# Editing a minibinder against a grass MLLE-like domain

How does a small helical protein hold on to a surface that is both greasy and charged? This site, on an MLLE-like domain-containing protein from the grass family (Poaceae), mixes valine, leucine and isoleucine with arginine, lysine and glutamate. A partner has to cover the nonpolar groups while leaving each charge access to water or to a suitable polar neighbour.

The target sequence: MSIGKMAQAMDREASNQEKARDEDPQQKLREKAVNEVRRLEFTGSEVIKAAGVFVRMPDQMGMLFALPEPLRREYIVDMLRDEAARREREVKVKVLV

The starting design, an 88-residue minibinder: SSEYVAEVGEEAKETLAELEEVQELVDANPGDPELIDRLLEIAVKLSSIEEDAEVLIKFDPNARELYDMASGLRVVAEALAERVKALQ

Folding the sequences together gives this model.
């Protein structure tokens, strides 16, 4: 094995490791999902709430993109309705107990 | 960006005005049976604003002040609710 082939192999391995770290699939998917919510013309408040859901429940992002584009807005509407219900329930337990 | 912080901040200002109104009602008639429902609604809004601000801190450090304000307002709303509960 030549020194040149060994150096090329080491360079390729280092580049693959750096590329893998720089391309965190969850981070890229979160950015893509947030941009999709913005494209669907949700309000800033709704975008923030959706972002919070995607952090806690990353499978929701996968489902969003698995859906045909015309169904995505209603998916987000339903997701945010569930989020509002969760937030209300948690506060009611805290205040009324 | 700062546009999200401004939007959540406007929600916080509106909710603060509601909390101030209810605080006056508590001071005037703490036995009013409608107060607990109003305070619950306000606490839900403040908790939601606090959670939104917490998400925003990850992207915009200026959201820290909004988060701290929302957290403080939530504590005030909860304390008023406890006061009203104790009087009913």
């Amino acid at each position: 094995m030549s020194i040149g082939k060994m150096a090329q192999a080491m360079d390729r391995e280092a580049s693959n490791q750096e590329k893998a770290r720089d391309e965190d699939p969850q981070q890229k998917l979160r950015e893509k999902a947030v941009n999709e919510v913005r494209r669907l013309e949700f309000t800033g408040s709704e975008v923030i709430k959706a972002a919070g859901v995607f952090v806690r429940m990353p499978d929701q992002m996968g489902m969003l993109f698995a859906l045909p584009e015309p169904l995505r807005r209603e998916y987000i509407v339903d997701m945010l309705r569930d989020e509002a219900a969760r937030r209300e329930r948690e506060v009611k337990v805290k205040v009324l107990v | 960006s700062s546009e999200y912080v401004a939007e959540v901040g406007e929600e916080a200002k509106e909710t603060l005005a509601e909390l101030e109104e209810v605080q006056e009602l508590v001071d005037a008639n703490p036995g009013d049976p409608e107060l607990i429902d109003r305070l619950l609604e306000i606490a839900v809004k403040l908790s939601s604003i606090e959670e939104d601000a917490e998400v925003l801190i990850k992207f915009d450090p200026n959201a820290r002040e909004l988060y701290d304000m929302a957290s403080g307002l939530r504590v005030v709303a909860e304390a008023l609710a406890e006061r009203v509960k104790a009087l009913q």

All structures and outcomes here were predicted, and none was measured. A script chose each edit and applied it to the best design so far, called the incumbent. Edits are always to the binder.

## Design 1: D52->W

The model suggested that D52->W left affinity for the target far lower than before. On binder helix 2, D52 had rested against target I48 and K49 and formed salt bridges with target K49 and R87. With tryptophan, no reliable pose emerged. Lost charge and added bulk were both plausible causes.

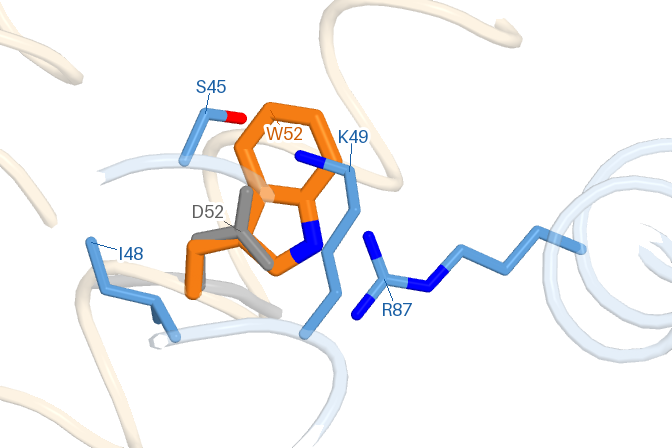
D52->W laid onto the earlier design's pose, with the old side chain gray, the new one orange and target S45, I48, K49 and R87 blue. Only one of the repeated predictions is pictured each time, with dashes for its possible hydrogen bonds; only those that persist from model to model count as bonds in the text.

## Design 2: Y4->K

Y4->K was predicted to strongly disfavor complex formation. The tyrosine, on binder helix 1, had hydrogen-bonded to target R38 and lain against target G44, V47 and I48. The lysine variant could not be placed with confidence. A flexible, positive side chain was probably a poor substitute for a ring beside nonpolar residues and an arginine.

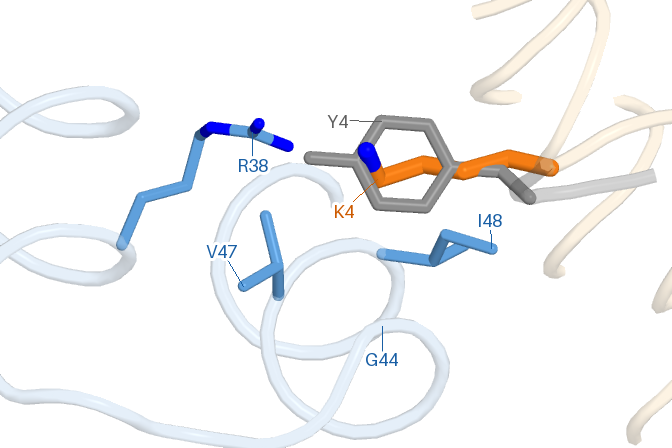
Y4->K with target R38, G44, V47 and I48.

## Design 3: E51->D

Modelled in complex with the target, the E51->D variant seemed a weaker binder. E51, on binder helix 2, had formed salt bridges with target R86 and R87, despite the nearby acidic E83 and E90. Aspartate, one carbon shorter, kept only the bridge to R87. Neighbouring contacts rearranged too: binder S48 traded its hydrogen bond to target R87 for one to K49, and binder D52 lost its R87 bridge. Glutamate's reach appeared to sustain this network.

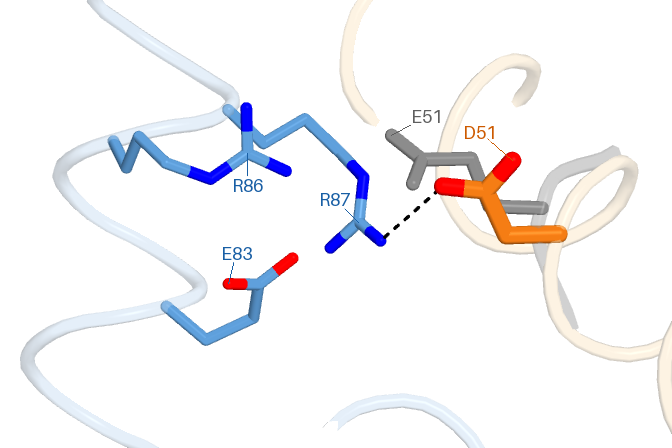
E51->D with target E83, R86 and R87.

## Design 4: E7->D

For the E7->D variant, predicted binding was on par with the incumbent's. On binder helix 1, E7 had touched target G44 and S45 and hydrogen-bonded to their backbone. Aspartate made no lasting contact, which suggested that those interactions added little, perhaps because water could replace them. The starting design remained the incumbent.

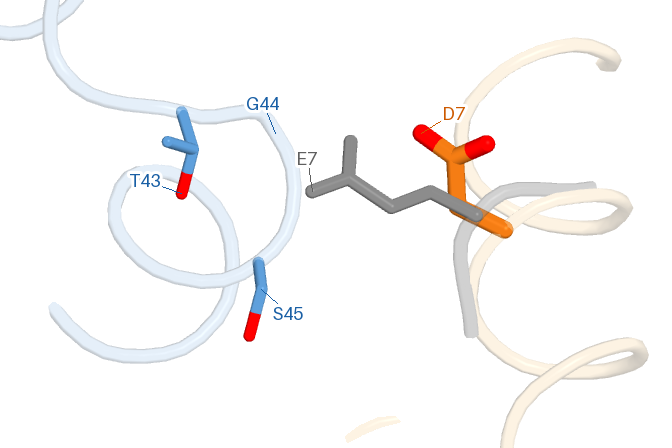
E7->D with target T43, G44 and S45.

## Design 5: L40->F

The model suggested that L40->F raised affinity for the target. Leucine, on binder helix 2, had contacted target K92 and V95. Phenylalanine kept both and added target E88, V91 and L96, spanning several turns of the target's C-terminal helix. The broad ring probably buried more nonpolar surface, which can include the carbon stems of charged residues. This design became the incumbent.

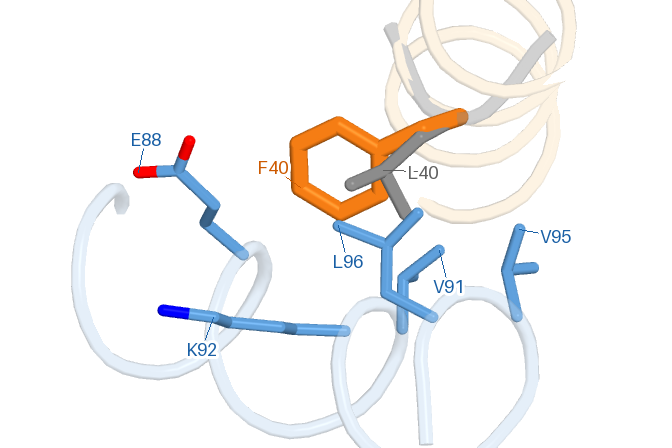
L40->F with target E88, V91, K92, V95 and L96.

## Design 6: E11->S

By prediction, E11->S likely left complex formation unaffected. E11, on binder helix 1, had only grazed target S45, and serine made no persistent contact, so there was seemingly little to lose. The salt bridge from binder E78 to target K94 also disappeared, without evident cost. The edit was not kept.

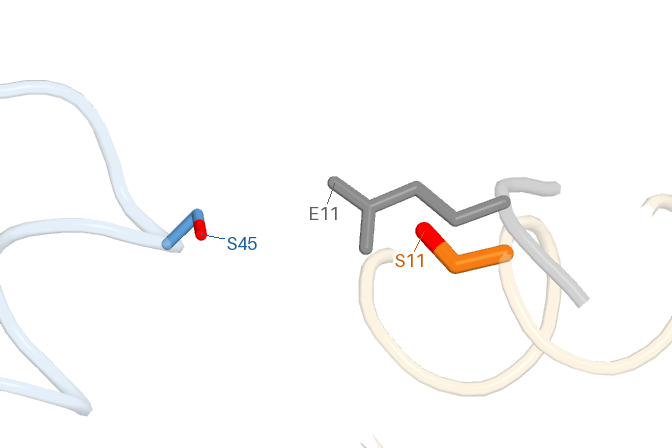
E11->S with target S45.

## Design 7: K85->I

The modelled K85->I variant appeared to be a weaker binder. From binder helix 3, K85 had hydrogen-bonded to the backbone of target V95 and V97, at the end of the chain. Isoleucine's side chain cannot donate hydrogen bonds, and it merely brushed target V95 and L96. Binder E78 also gained contact with target V95 while losing its bridge to K94. The exposed carbonyls at a helix end probably suited lysine better.

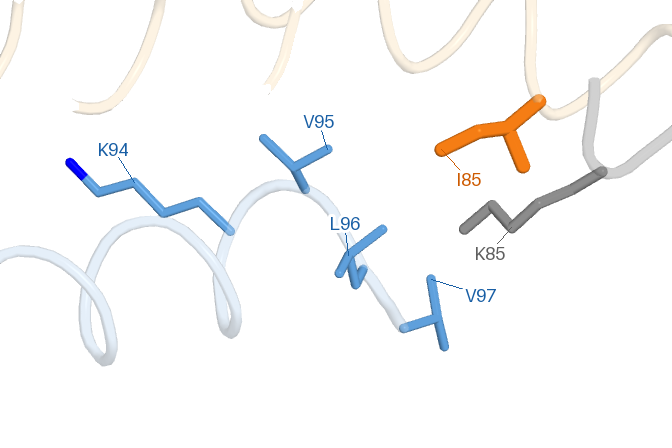
K85->I with target K94, V95, L96 and V97.

## Design 8: Y4->K

With Y4->K now made on the F40 background, predicted binding was far weaker than the incumbent's. Lysine lay against target G44 and I48, as the incumbent's tyrosine had. However, binder E7 lost its packing against target G44 and its hydrogen bond to the S45 backbone. New contacts, including a salt bridge from binder E51 to target R56, did not compensate. Touching the same residues was apparently no substitute for covering them with a ring.

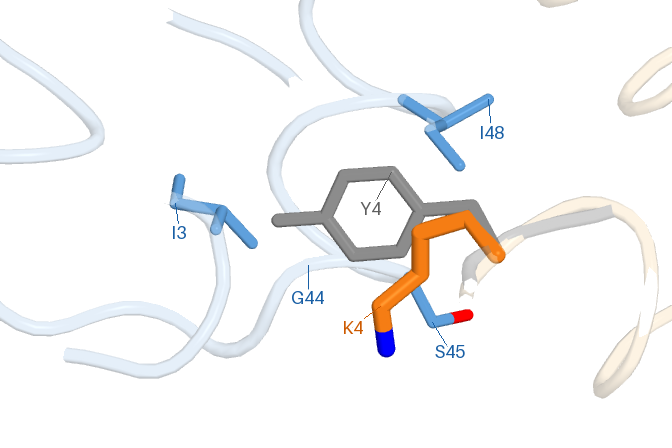
Y4->K, with the old binder laid onto the new pose, beside target I3, G44, S45 and I48.

## Design 9: K85->L

The model suggested that K85->L lowered affinity. Like isoleucine, leucine gave up the hydrogen bonds to the backbone of target V95 and V97 and scarcely reached V95 and L96. This time binder E78 did not lose its salt bridge, which pointed to the missing lysine amino group as the likelier cost in both variants.

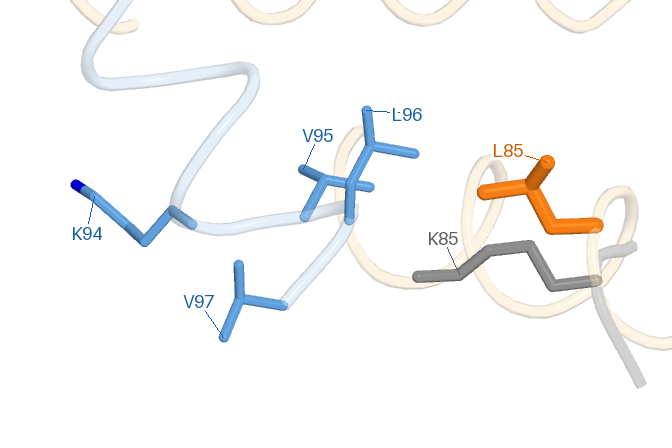
K85->L with target K94, V95, L96 and V97.

## Design 10: A43->K

A43->K was computed to disfavor complex formation by a wide margin. The alanine, one turn from F40 on binder helix 2, had lightly touched target V91 and V95. Lysine packed against V95, but the pose shifted and binder F40 lost target E88, V91 and K92. Binder E3 and Y4 gained contacts with target R38, yet the long side chain seemed to have dislodged more valuable packing.

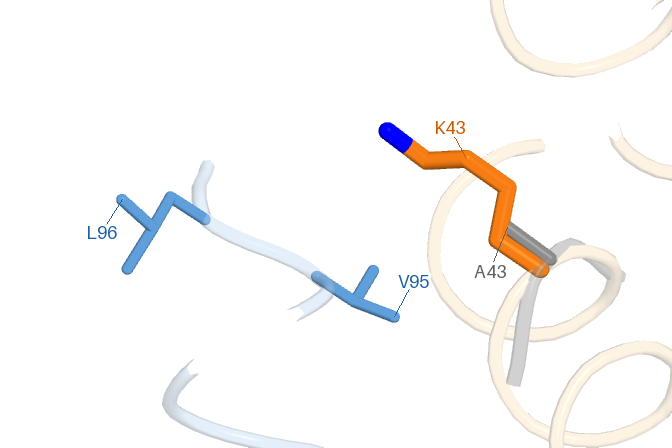
A43->K, with the old binder laid onto the new pose, beside target V95 and L96.

## Design 11: I36->L

In the modelled complex, the I36->L variant seemed no different as a binder. Isoleucine, on binder helix 2, had skimmed target V95 and L96, whereas leucine settled against L96. The closer contact brought no clear benefit, perhaps because it lay at the rim of the interface. The incumbent kept I36.

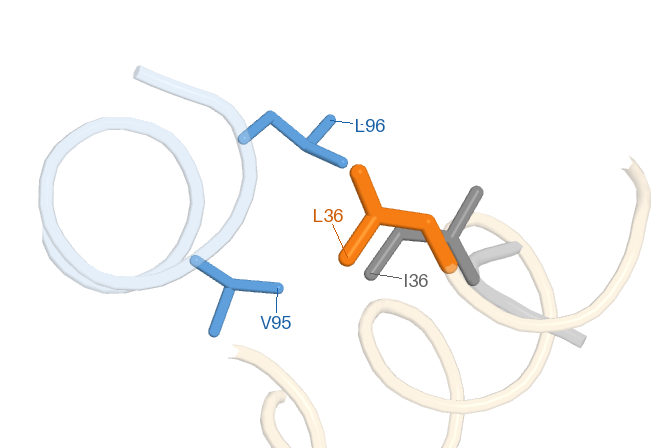
I36->L with target V95 and L96.

## Design 12: V55->H

For the V55->H variant, computed binding fell far below the incumbent's. Valine, on binder helix 2, had sat against target I48, a compact pairing of two hydrocarbon side chains. Histidine yielded no dependable pose, so its contacts could not be read. Its larger, polar ring may have fitted poorly there.

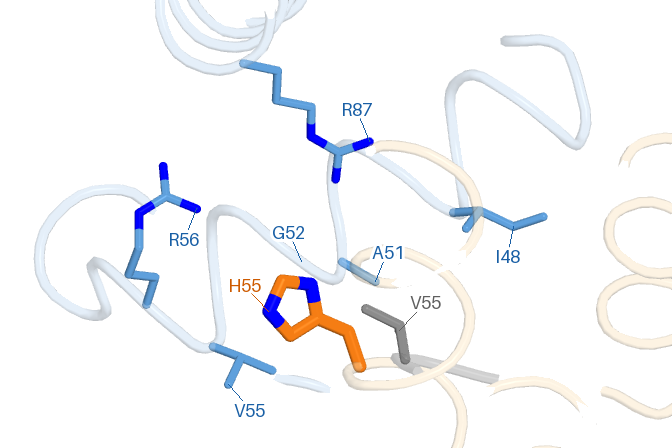
V55->H with target I48, A51, G52, V55, R56 and R87.

## Design 13: F40->G

The model suggested that F40->G left affinity much lower than before. The ring's contacts with target E88, V91, K92, V95 and L96 dwindled to a faint touch on V95, and binder E78 lost its bridge to target K94. Glycine may also have loosened the helix. Across glycine, leucine and phenylalanine, the predictions improved with nonpolar coverage.

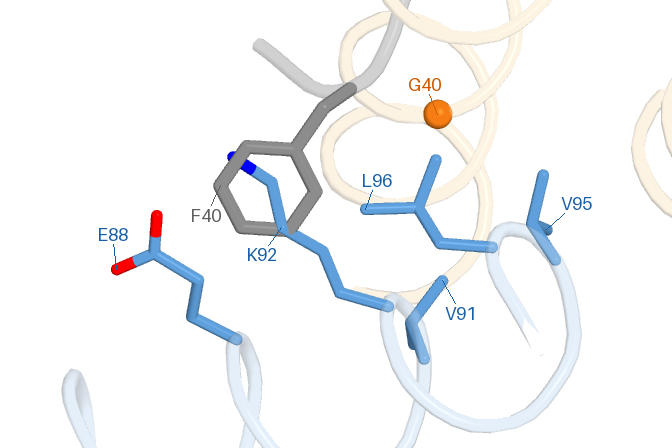
F40->G with target E88, V91, K92, V95 and L96.

## Design 14: A81->Y

A81->Y likely disfavored complex formation, according to the prediction. On binder helix 3, alanine had hardly reached target V95, and tyrosine made fuller contact with it. Meanwhile, binder F40 lost target L96, and binder K85 lost its hydrogen bond to the target V95 backbone. The new ring seemed to gain its place at its neighbours' expense.

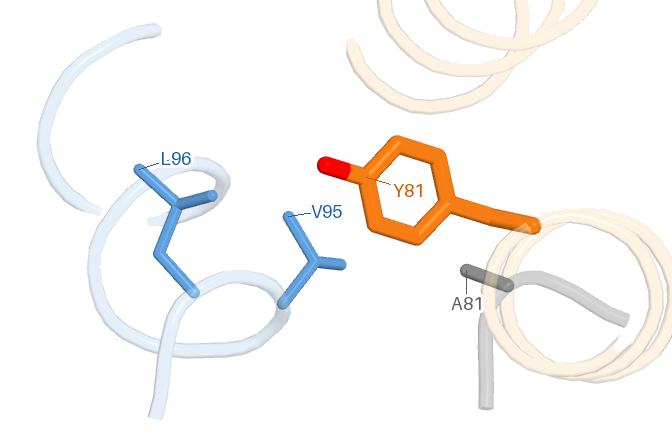
A81->Y with target V95 and L96.

## Design 15: L56->I

Modelled with the target, the L56->I variant was seemingly a stronger binder. Both isomers contacted target I48 from binder helix 2, so the differences lay elsewhere: binder F59 gained target I48 and binder Y4 gained target V47, while binder E78 lost its bridge to target K94. Isoleucine branches closer to the backbone, which may have let the surrounding side chains nest more closely. This design became the incumbent.

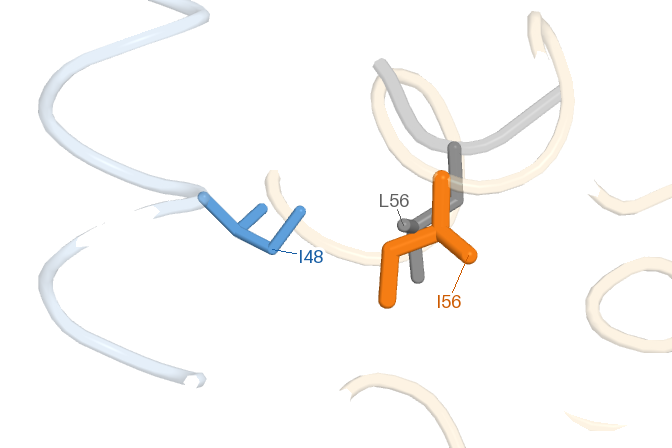
L56->I with target I48.

## Design 16: D52->Y

The D52->Y variant was predicted to bind far more weakly than the incumbent. Aspartate had still contacted target I48 and K49 and paired with target K49 and R87. Tyrosine, like tryptophan, left the binder without a trustworthy placement. Both results fitted a need for a small acid between two positive residues, though neither separated size from charge.

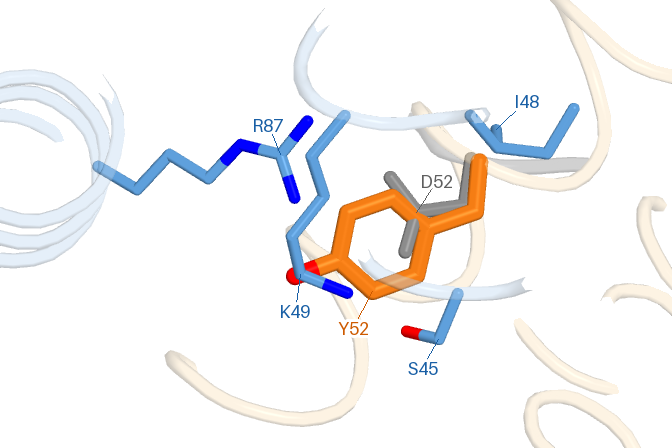
D52->Y laid onto the earlier design's pose, with target S45, I48, K49 and R87.

## The resulting design: L40->F/L56->I

Design 15, carrying L40->F/L56->I, was the best overall. It was predicted to be a far better binder than the starting design, and its interface was modelled with confidence.

Its sequence: SSEYVAEVGEEAKETLAELEEVQELVDANPGDPELIDRLFEIAVKLSSIEEDAEVIIKFDPNARELYDMASGLRVVAEALAERVKALQ

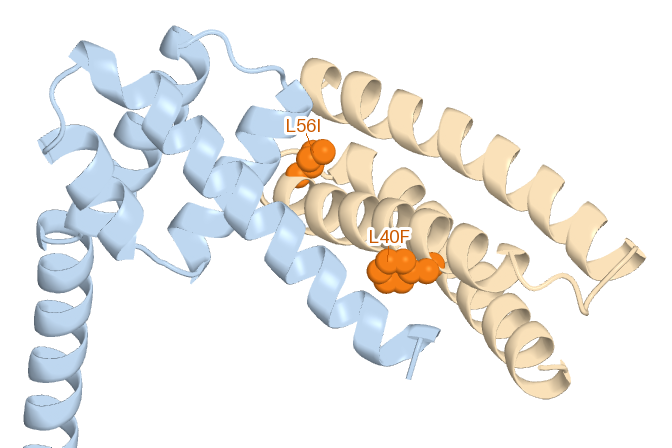
The whole final complex, with the target pale blue, the binder pale orange and the L40->F/L56->I side chains as orange spheres.

## What this target wants from a binder

The predictions favored two nonpolar patches with a charged network between them. At target V91, V95 and L96, they preferred a broad ring at binder position 40, flanked by I36 and V44. Around target I48, they favored the binder's aromatic Y4, compact V55 and branched I56, with F59 joining in.

Between the patches, binder E51 appeared to need its length to reach target R86 as well as R87, while the short acid D52 suited target K49 and R87. At the target's C-terminal backbone, binder K85 was preferred over either hydrophobic replacement. Binder positions 7, 11 and 36 tolerated the edits tried, and the salt bridge from binder E78 seemed dispensable.

The predictions argued against large rings at binder positions 52 and 81, histidine at 55, lysine at 4 or 43, and glycine at 40. The alanines at 43 and 81 were best left small, probably because larger side chains there disturbed the packing of F40.